Nanobody variants against a GIY-YIG domain-containing protein

The target is a GIY-YIG domain-containing protein from Candidatus Chloroploca.

Target sequence: MKGTYILVLQLDQTLTQLQIGRLGSFAFAPGFYLYVGSAFGSGGLAARLKHHANAHKPRLHWHIDYLRAQAHLRAAWTLTGTGRMEHAWCRALASVSGVTMPVPGFGASDSPCSTHLFALATAPHPTLLAEVIFGSLDPTQSAHVQLDIHLFD

Starting nanobody, numbered sequentially along the chain: QVQLVESGGRLVQTGGSLRLSCAASGDTSGIPVMGWFRQAPGKEREFVAAIERDEDDPYYADSVAGRFTISRDNAKNTVALQMNSLKPEDTAIYYCAALVRITGNTFRPYWGQGTQVTVSS

The two are predicted to dock like this:
């Protein structure tokens, strides 16, 4: 199945300088990190989530892979459907009080968004995720979508 | 199957108050989140407020914080939006929204049909 997703990562320690692909090195405070991605390729959501679930990748392809190697994957929120929600979700997250954007250009090489990575000091509440998800849905689209919450250890 | 039915939208003067209500019916075994969105003509739908089933910590958009209050009655599966100090910018169709648990960790978003709020000067 294809769709859009949010990864919820938890970082338990300060990273003073972490290289993120060709973007450079950045500092990361302990807390929670939300990454907005999509899986409209041949493998769909299942293949993409399997990729992110693997902490020990032989190669780092995406910006998120660099952070994932240092942070715990706690959850993924997936919305199945044909609509691409990334831009709307990034815009919604960028406007939330208490959300910061530690890495300009993160995951944005082929996106109109300035970044796909958002930081929070505390775990995201379901109301925040509901705000993001509902804010992008047309009522006619709701009949064809399903939200799943995947939990990880 | 869940239905959301809003009520209470009407014409009100600037500075006035209005209370919206939304009732959820059908297979409502779990509704972790209920909330309100609004859409003014020619604008995108925007978030107004949301509240969890088990939390007293409602969440508001910056544009309505301090003026609007969301509350929830879990026994009746209803959510209300008390709107005070209304401005012409609050004119919109207000939609009730809910995340409904289908099974395990799977949820489905539901929308109401909307109720019109018009704030005149």
């Amino acid at each position: 199945m294809k769709g859009t997703y949010i990864l919820v990562l938890q970082l338990d320690q300060t990273l003073t300088q972490l290289q993120i692909g060709r973007l450079g090195s950045f500092a990361f405070a302990p807390g929670f990190y939300l990454y907005v991605g999509s899986a409209f390729g041949s493998g769909g959501l299942a293949a993409r989530l399997k990729h992110h679930a693997n902490a020990h990748k032989p190669r780092l392809h995406w910006h998120i892979d660099y952070l994932r190697a240092q942070a715990h994957l706690r959850a993924a929120w997936t919305l199945t459907g044909t609509g691409r929600m990334e831009h709307a979700w990034c815009r919604a997250l960028a406007s939330v009080s208490g959300v910061t954007m530690p890495v300009p250009g993160f995951g944005a090489s082929d996106s109109p968004c300035s970044t796909h990575l958002f930081a929070l000091a505390t775990a995201p509440h379901p109301t925040l995720l509901a705000e993001v998800i509902f804010g992008s849905l047309d009522p006619t689209q709701s009949a064809h979508v399903q939200l799943d919450i995947h939990l990880f250890d | 199957q869940v239905q959301l039915v809003e009520s209470g939208g009407r014409l009100v003067q600037t500075g006035g108050s209005l209370r919206l209500s939304c009732a959820a019916s059908g297979d409502t075994s779990g509704i972790p989140v209920m909330g309100w969105f609004r859409q003014a003509p020619g604008k995108e739908r925007e978030f107004v407020a949301a509240i969890e089933r088990d939390e007293d910590d409602p969440y508001y958009a910056d544009s309505v914080a301090g003026r609007f209050t969301i509350s929830r009655d879990n026994a009746k599966n209803t959510v209300a939006l008390q709107m005070n100090s209304l401005k012409p910018e609050d004119t919109a169709i207000y939609y009730c929204a809910a995340l409904v648990r289908i099974t395990g960790n799977t949820f489905r978003p539901y929308w109401g049909q909307g109720t019109q709020v018009t704030v005149s000067s």

All structures and binding effects described here are computed predictions, not experimental findings.

Q: The binder's Leu99, in CDR3, rests against target Phe134 and Leu147. What does Leu99→Asp do to target engagement?

A: Engagement is predicted to weaken, and the mutant has no reliable pose. Burying a carboxylate among these hydrophobic side chains is probably costly.

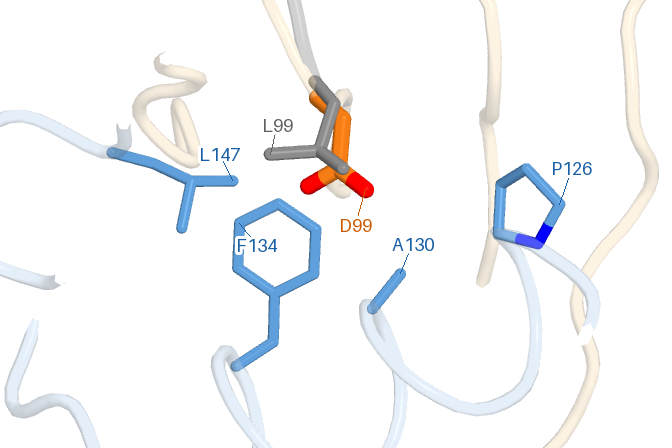
Leu99→Asp laid onto the earlier pose near Pro126, Ala130, Phe134 and Leu147, with the old side chain gray, the new one orange and target residues blue. These views use one predicted model apiece and draw its polar contacts as dashes; the description keeps to bonds found in a majority of the models.

Q: Starting again from that leucine, is Leu99→Trp an improvement or a regression over the running best?

A: Neither; it is predicted to perform on par, and Leu99 stays. The binder shifts, and the tryptophan meets target Ile149. A larger hydrophobic group seems tolerable if the pose adjusts.

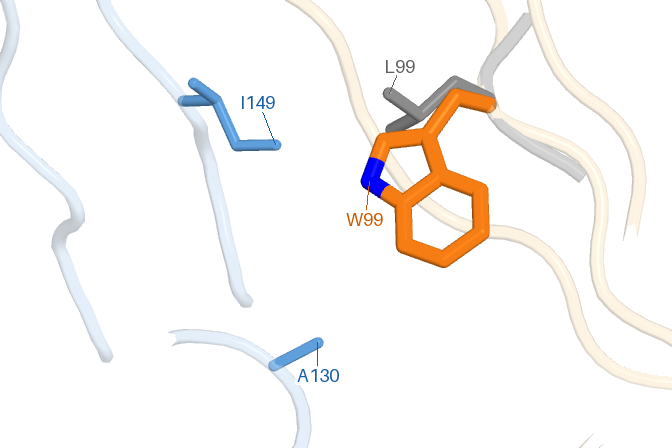
Leu99→Trp near target Ala130 and Ile149, with the old binder laid onto the new pose.

Q: Binder Glu52, in CDR2, touches target Pro126, while Leu99 contacts Phe134 and Leu147. Does Glu52→Arg/Leu99→Ile show enhanced affinity?

A: No, predicted affinity is diminished, with no dependable placement. Either the charge reversal or isoleucine's branching near the backbone could be responsible.

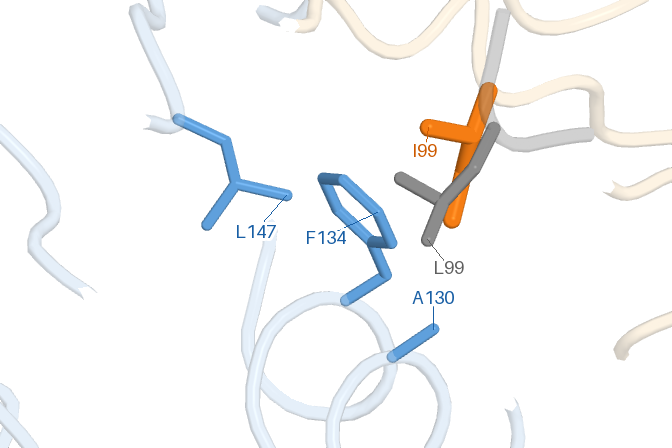
Leu99→Ile with target Ala130, Phe134 and Leu147.

Q: Binder Pro109, in CDR3, nestles among target Phe134, Leu137 and Val145. How would Pro109→Asp change the interaction?

A: It is predicted to weaken it, leaving the pose uncertain. Aspartate brings charge to a nonpolar patch and removes a ring that may hold the loop in shape.

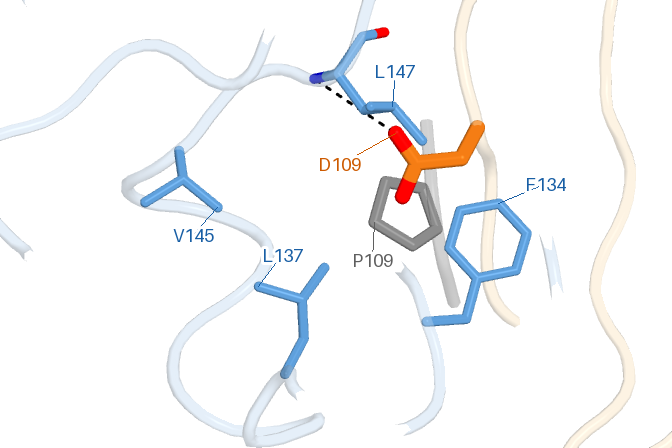
Pro109→Asp with target Phe134, Leu137, Val145 and Leu147.

Q: Binder Val33, in CDR1, contacts target Pro126. Thr106, in CDR3, lies against target Gln146 and Asp148 and hydrogen-bonds to the latter. Would you expect Val33→Arg/Thr106→Asn to destabilise the complex?

A: Yes, it is likely destabilised, and no convincing pose emerges. Arginine may crowd valine's site, or asparagine may fit the target strand less well.

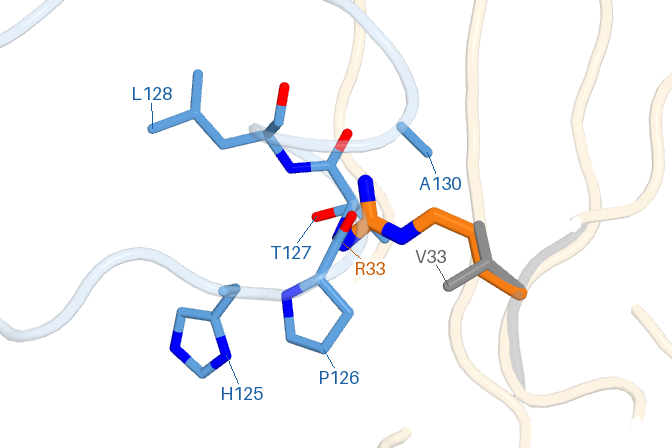
Val33→Arg laid onto the earlier pose beside target His125, Pro126, Thr127, Leu128 and Ala130.

Q: Binder Glu52 touches target Pro126. Phe107, in CDR3, leans on target Leu147 and Ile149 and forms a backbone-to-backbone hydrogen bond with Leu147. What follows for engagement from Glu52→Asp/Phe107→Tyr?

A: Probably no change, by prediction, and the pair is not kept. Tyrosine preserves phenylalanine's contacts, while Asp52 and binder Asp57 now touch and hydrogen-bond to target His125. These added bonds bring no evident net gain.

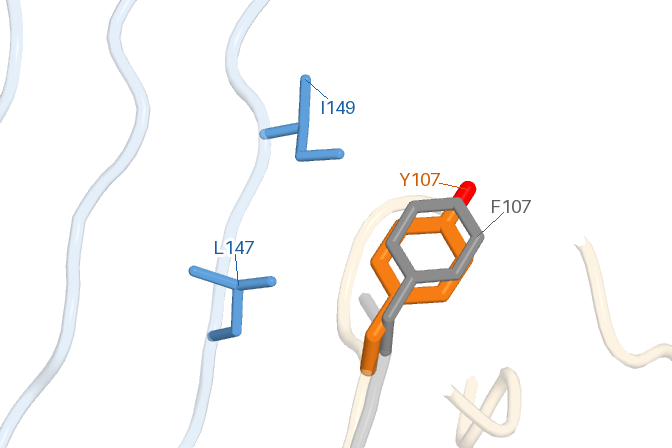
Phe107→Tyr with target Leu147 and Ile149.

Q: Binder Thr106 contacts target Gln146 and Asp148, and Pro109 sits among Phe134, Leu137 and Val145. Is Thr106→Pro/Pro109→Ser an improvement or a regression?

A: A predicted regression, without a well-defined pose. Proline at 106 may distort the loop, while serine at 109 offers little hydrophobic surface; their effects cannot be separated.

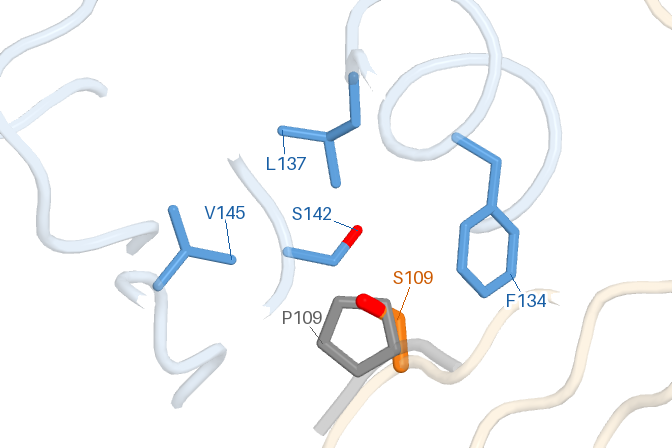
Pro109→Ser laid onto the earlier pose near target Phe134, Leu137, Ser142 and Val145.

Q: Binder Asn105, in CDR3, hydrogen-bonds to target Ile149, backbone to backbone. Does Asn105→Gly enhance affinity?

A: Yes, predicted affinity is enhanced, and this becomes the running best. The backbone bond survives, and binder Tyr59 gains contact with target Thr127. Glycine may let the loop adopt a less strained conformation beside the target strand.

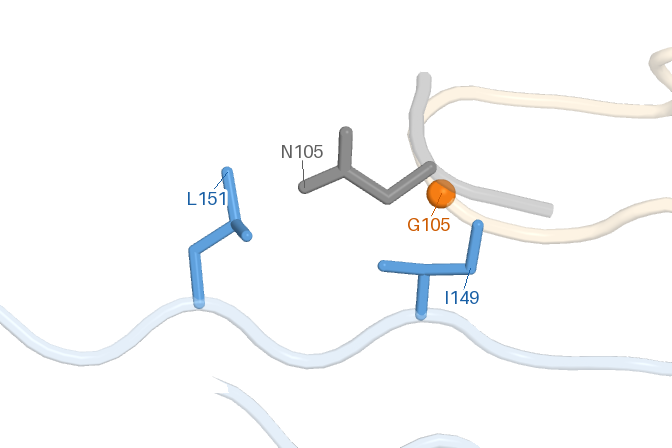
Asn105→Gly with target Ile149 and Leu151.

Q: Binder Phe107 covers target Leu147 and Ile149, and Pro109 meets Phe134, Leu137 and Val145. How would Phe107→Gly/Pro109→Ser change the interaction?

A: It is predicted to weaken it greatly, with no trustworthy pose. Together the replacements strip away nonpolar surface and probably loosen CDR3.

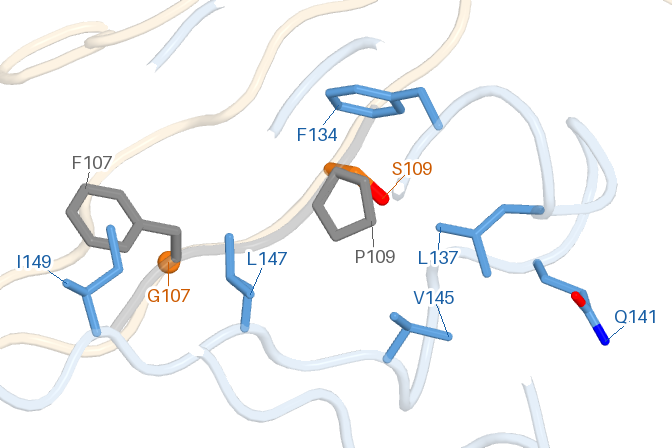
Phe107→Gly/Pro109→Ser laid onto the earlier pose near target Phe134, Leu137, Gln141, Val145, Leu147 and Ile149.

Q: Binder Val33 rests on target Pro126. Would you expect Val33→Thr to destabilise the complex?

A: Yes, the complex is predicted to be less stable, and its pose is unresolved. Threonine has nearly valine's shape, so swapping a methyl for a hydroxyl is the likely problem, suggesting a preference for nonpolar contact.

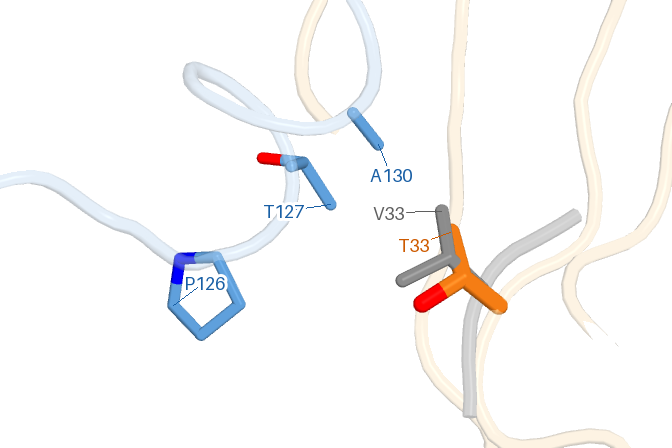
Val33→Thr with target Pro126, Thr127 and Ala130.

Q: Binder Tyr59, in CDR2, touches target Thr127 and Glu131 and hydrogen-bonds to the glutamate. Predict the consequence of Tyr59→His.

A: Stronger engagement is predicted, and His59 joins Gly105 in the running best. Histidine retains the hydrogen bond, while binder Val33 gains contact with target Thr127 and Ala130. A smaller side chain may let the binder settle closer to this helix.

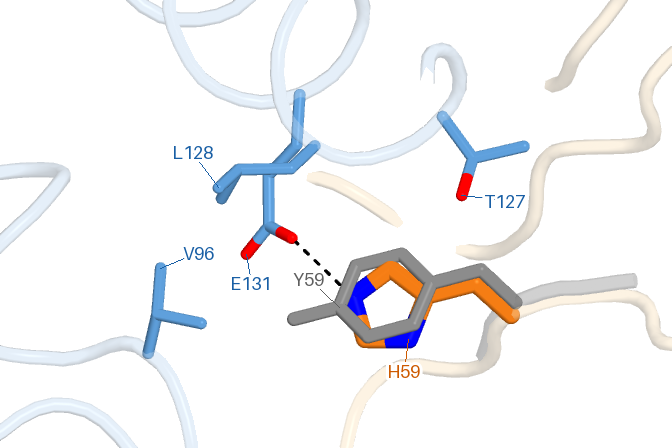
Tyr59→His with target Val96, Thr127, Leu128 and Glu131.

Q: Binder Arg53, in CDR2, has no persistent target contact, and Arg108, in CDR3, only grazes target Val145 and Gln146. Is Arg53→Leu/Arg108→Gln an improvement or a regression?

A: A predicted improvement, and both are carried forward. Leu53 still has no lasting contact, and Gln108 just brushes Val145. Binder Asp57 now touches and hydrogen-bonds to target His125, and His59 meets Thr127, but binder Arg45 loses its bond to the target's Leu137 backbone. The replaced residues' own contacts do not explain the gain, and neither can be credited alone.

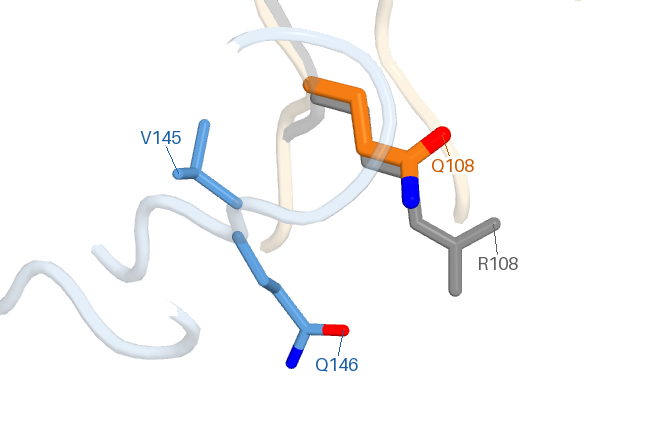
Arg108→Gln with target Val145 and Gln146.

Q: Binder Pro109 now contacts target Phe134, Leu137, Ser142 and Val145. Does Pro109→Leu enhance affinity?

A: No, predicted affinity is sharply diminished. Leucine reaches only Phe134 and Leu137, and binder Val33 and Leu99 lose target Ala130. Arg45 regains its bond and binder Tyr95 meets target Pro139, without making up the deficit. Hydrophobicity alone seems insufficient: proline's compact shape or backbone restraint probably matters.

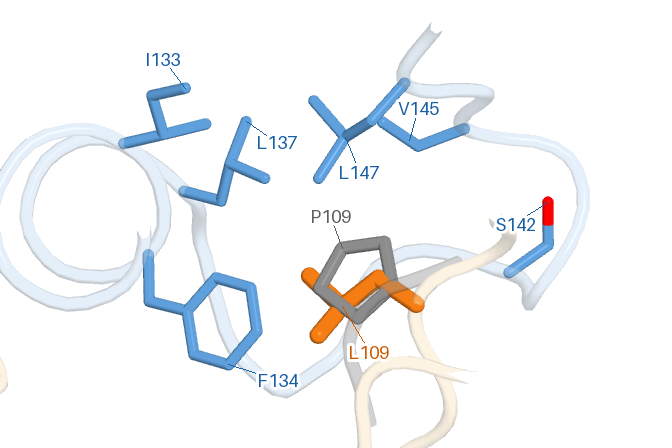
Pro109→Leu with target Ile133, Phe134, Leu137, Ser142, Val145 and Leu147.

Q: Binder His59 touches target Thr127 and hydrogen-bonds to Glu131. Phe107 lies against target Leu147 and Ile149, with a backbone bond to Leu147. How would His59→Asn/Phe107→Pro change the interaction?

A: It is predicted to strengthen it, and both enter the running best. Asn59 trades its old contacts for target His125, and Pro107 merely skims Leu147, without the backbone bond. The backbone of binder Pro58 bonds to His125, Thr106 gains Leu147, and Arg45 recovers its bond to Leu137. Meanwhile, Val33 leaves target Pro126 and Ala130, and Arg45 leaves Pro139. A stiffer CDR3 or a better CDR2 fit might outweigh the losses, but the pair does not reveal which.

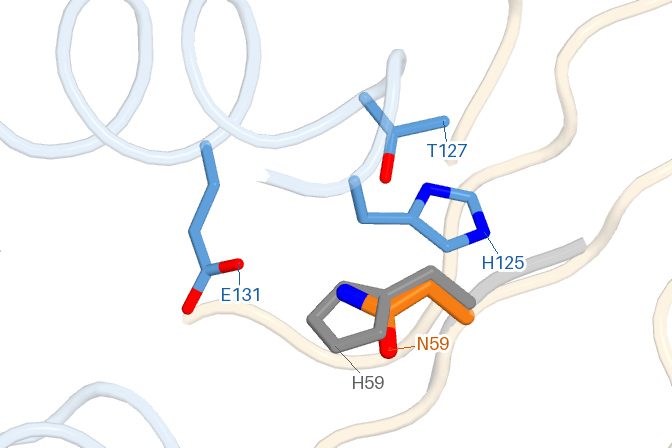
His59→Asn with target His125, Thr127 and Glu131.

Q: Binder Ala50, in CDR2, sits against target Thr127, and Thr106 now spans Leu147, Asp148 and Ile149. Would you expect Ala50→Thr/Thr106→Leu to destabilise the complex?

A: Yes, a large destabilisation is predicted. Thr50 hardly reaches Thr127, and Leu106 keeps only Asp148. Binder Pro58 and Asn59 lose target His125, and Pro109 loses Ile133, although Val33 regains Pro126 and Ala130 and Arg45 meets Asp138. Extra bulk at either position may push the binder out of place.

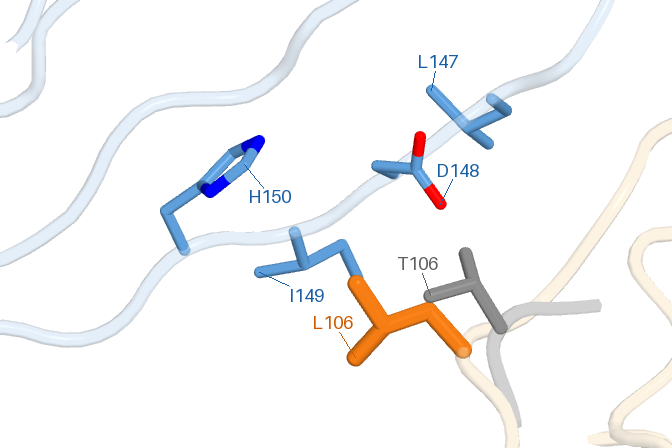
Thr106→Leu with target Leu147, Asp148, Ile149 and His150.

Q: Binder Pro109 is surrounded by target Ile133, Phe134, Leu137 and Val145. What does Pro109→Tyr do to engagement?

A: Much weaker engagement is predicted, with no credible pose. Tyrosine is probably too large and, like the other replacements here, lacks proline's backbone restraint.

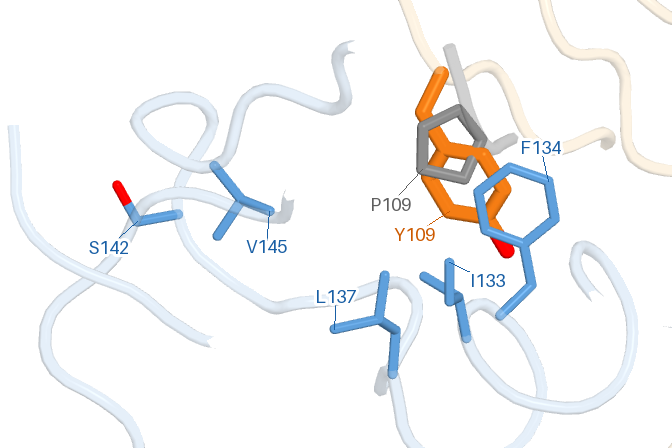
Pro109→Tyr with target Ile133, Phe134, Leu137, Ser142 and Val145.

The best design overall carries Arg53→Leu/Tyr59→Asn/Asn105→Gly/Phe107→Pro/Arg108→Gln. It is predicted to bind far better than the starting nanobody, with a confidently modelled interface.

Final sequence: QVQLVESGGRLVQTGGSLRLSCAASGDTSGIPVMGWFRQAPGKEREFVAAIELDEDDPNYADSVAGRFTISRDNAKNTVALQMNSLKPEDTAIYYCAALVRITGGTPQPYWGQGTQVTVSS

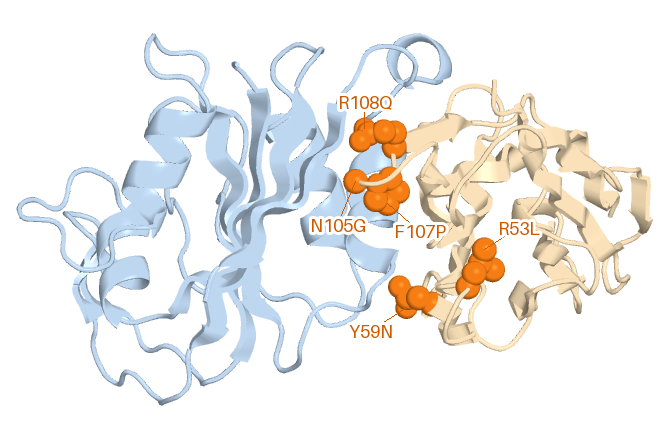
The whole final complex, with the target pale blue, the binder pale orange and side chains that differ from the start as orange spheres.

For this target, the predictions favor nonpolar cover around its Phe134. Binder Phe37, Ala97, Leu99, Pro109 and Trp111 supply it, while Phe47 meets target Glu131 and Arg45 bonds to the backbone of Phe134 and Leu137. Of these binder positions, only 99 and 109 are varied. Proline is preferred at 109 over every alternative tried, and 99 accepts leucine or tryptophan.

Along the target strand from Gln146 to Ile149, the favored CDR3 combines Gly105, Thr106, Pro107 and Gln108, whose hydrogen bond to the Leu147 backbone appears in the final model. An aromatic ring at 107 is dispensable in that setting. Around target His125 to Thr127, the favored binder has small nonpolar Val33 and Ala50, with Glu52, Asp57, the Pro58 backbone and a compact polar residue at 59 completing the contact.

The predictions argue against negative charge at binder position 99, a polar group at 33 and replacing Pro109. They also suggest caution about changing Thr106 or enlarging Ala50, though that evidence comes only from paired replacements.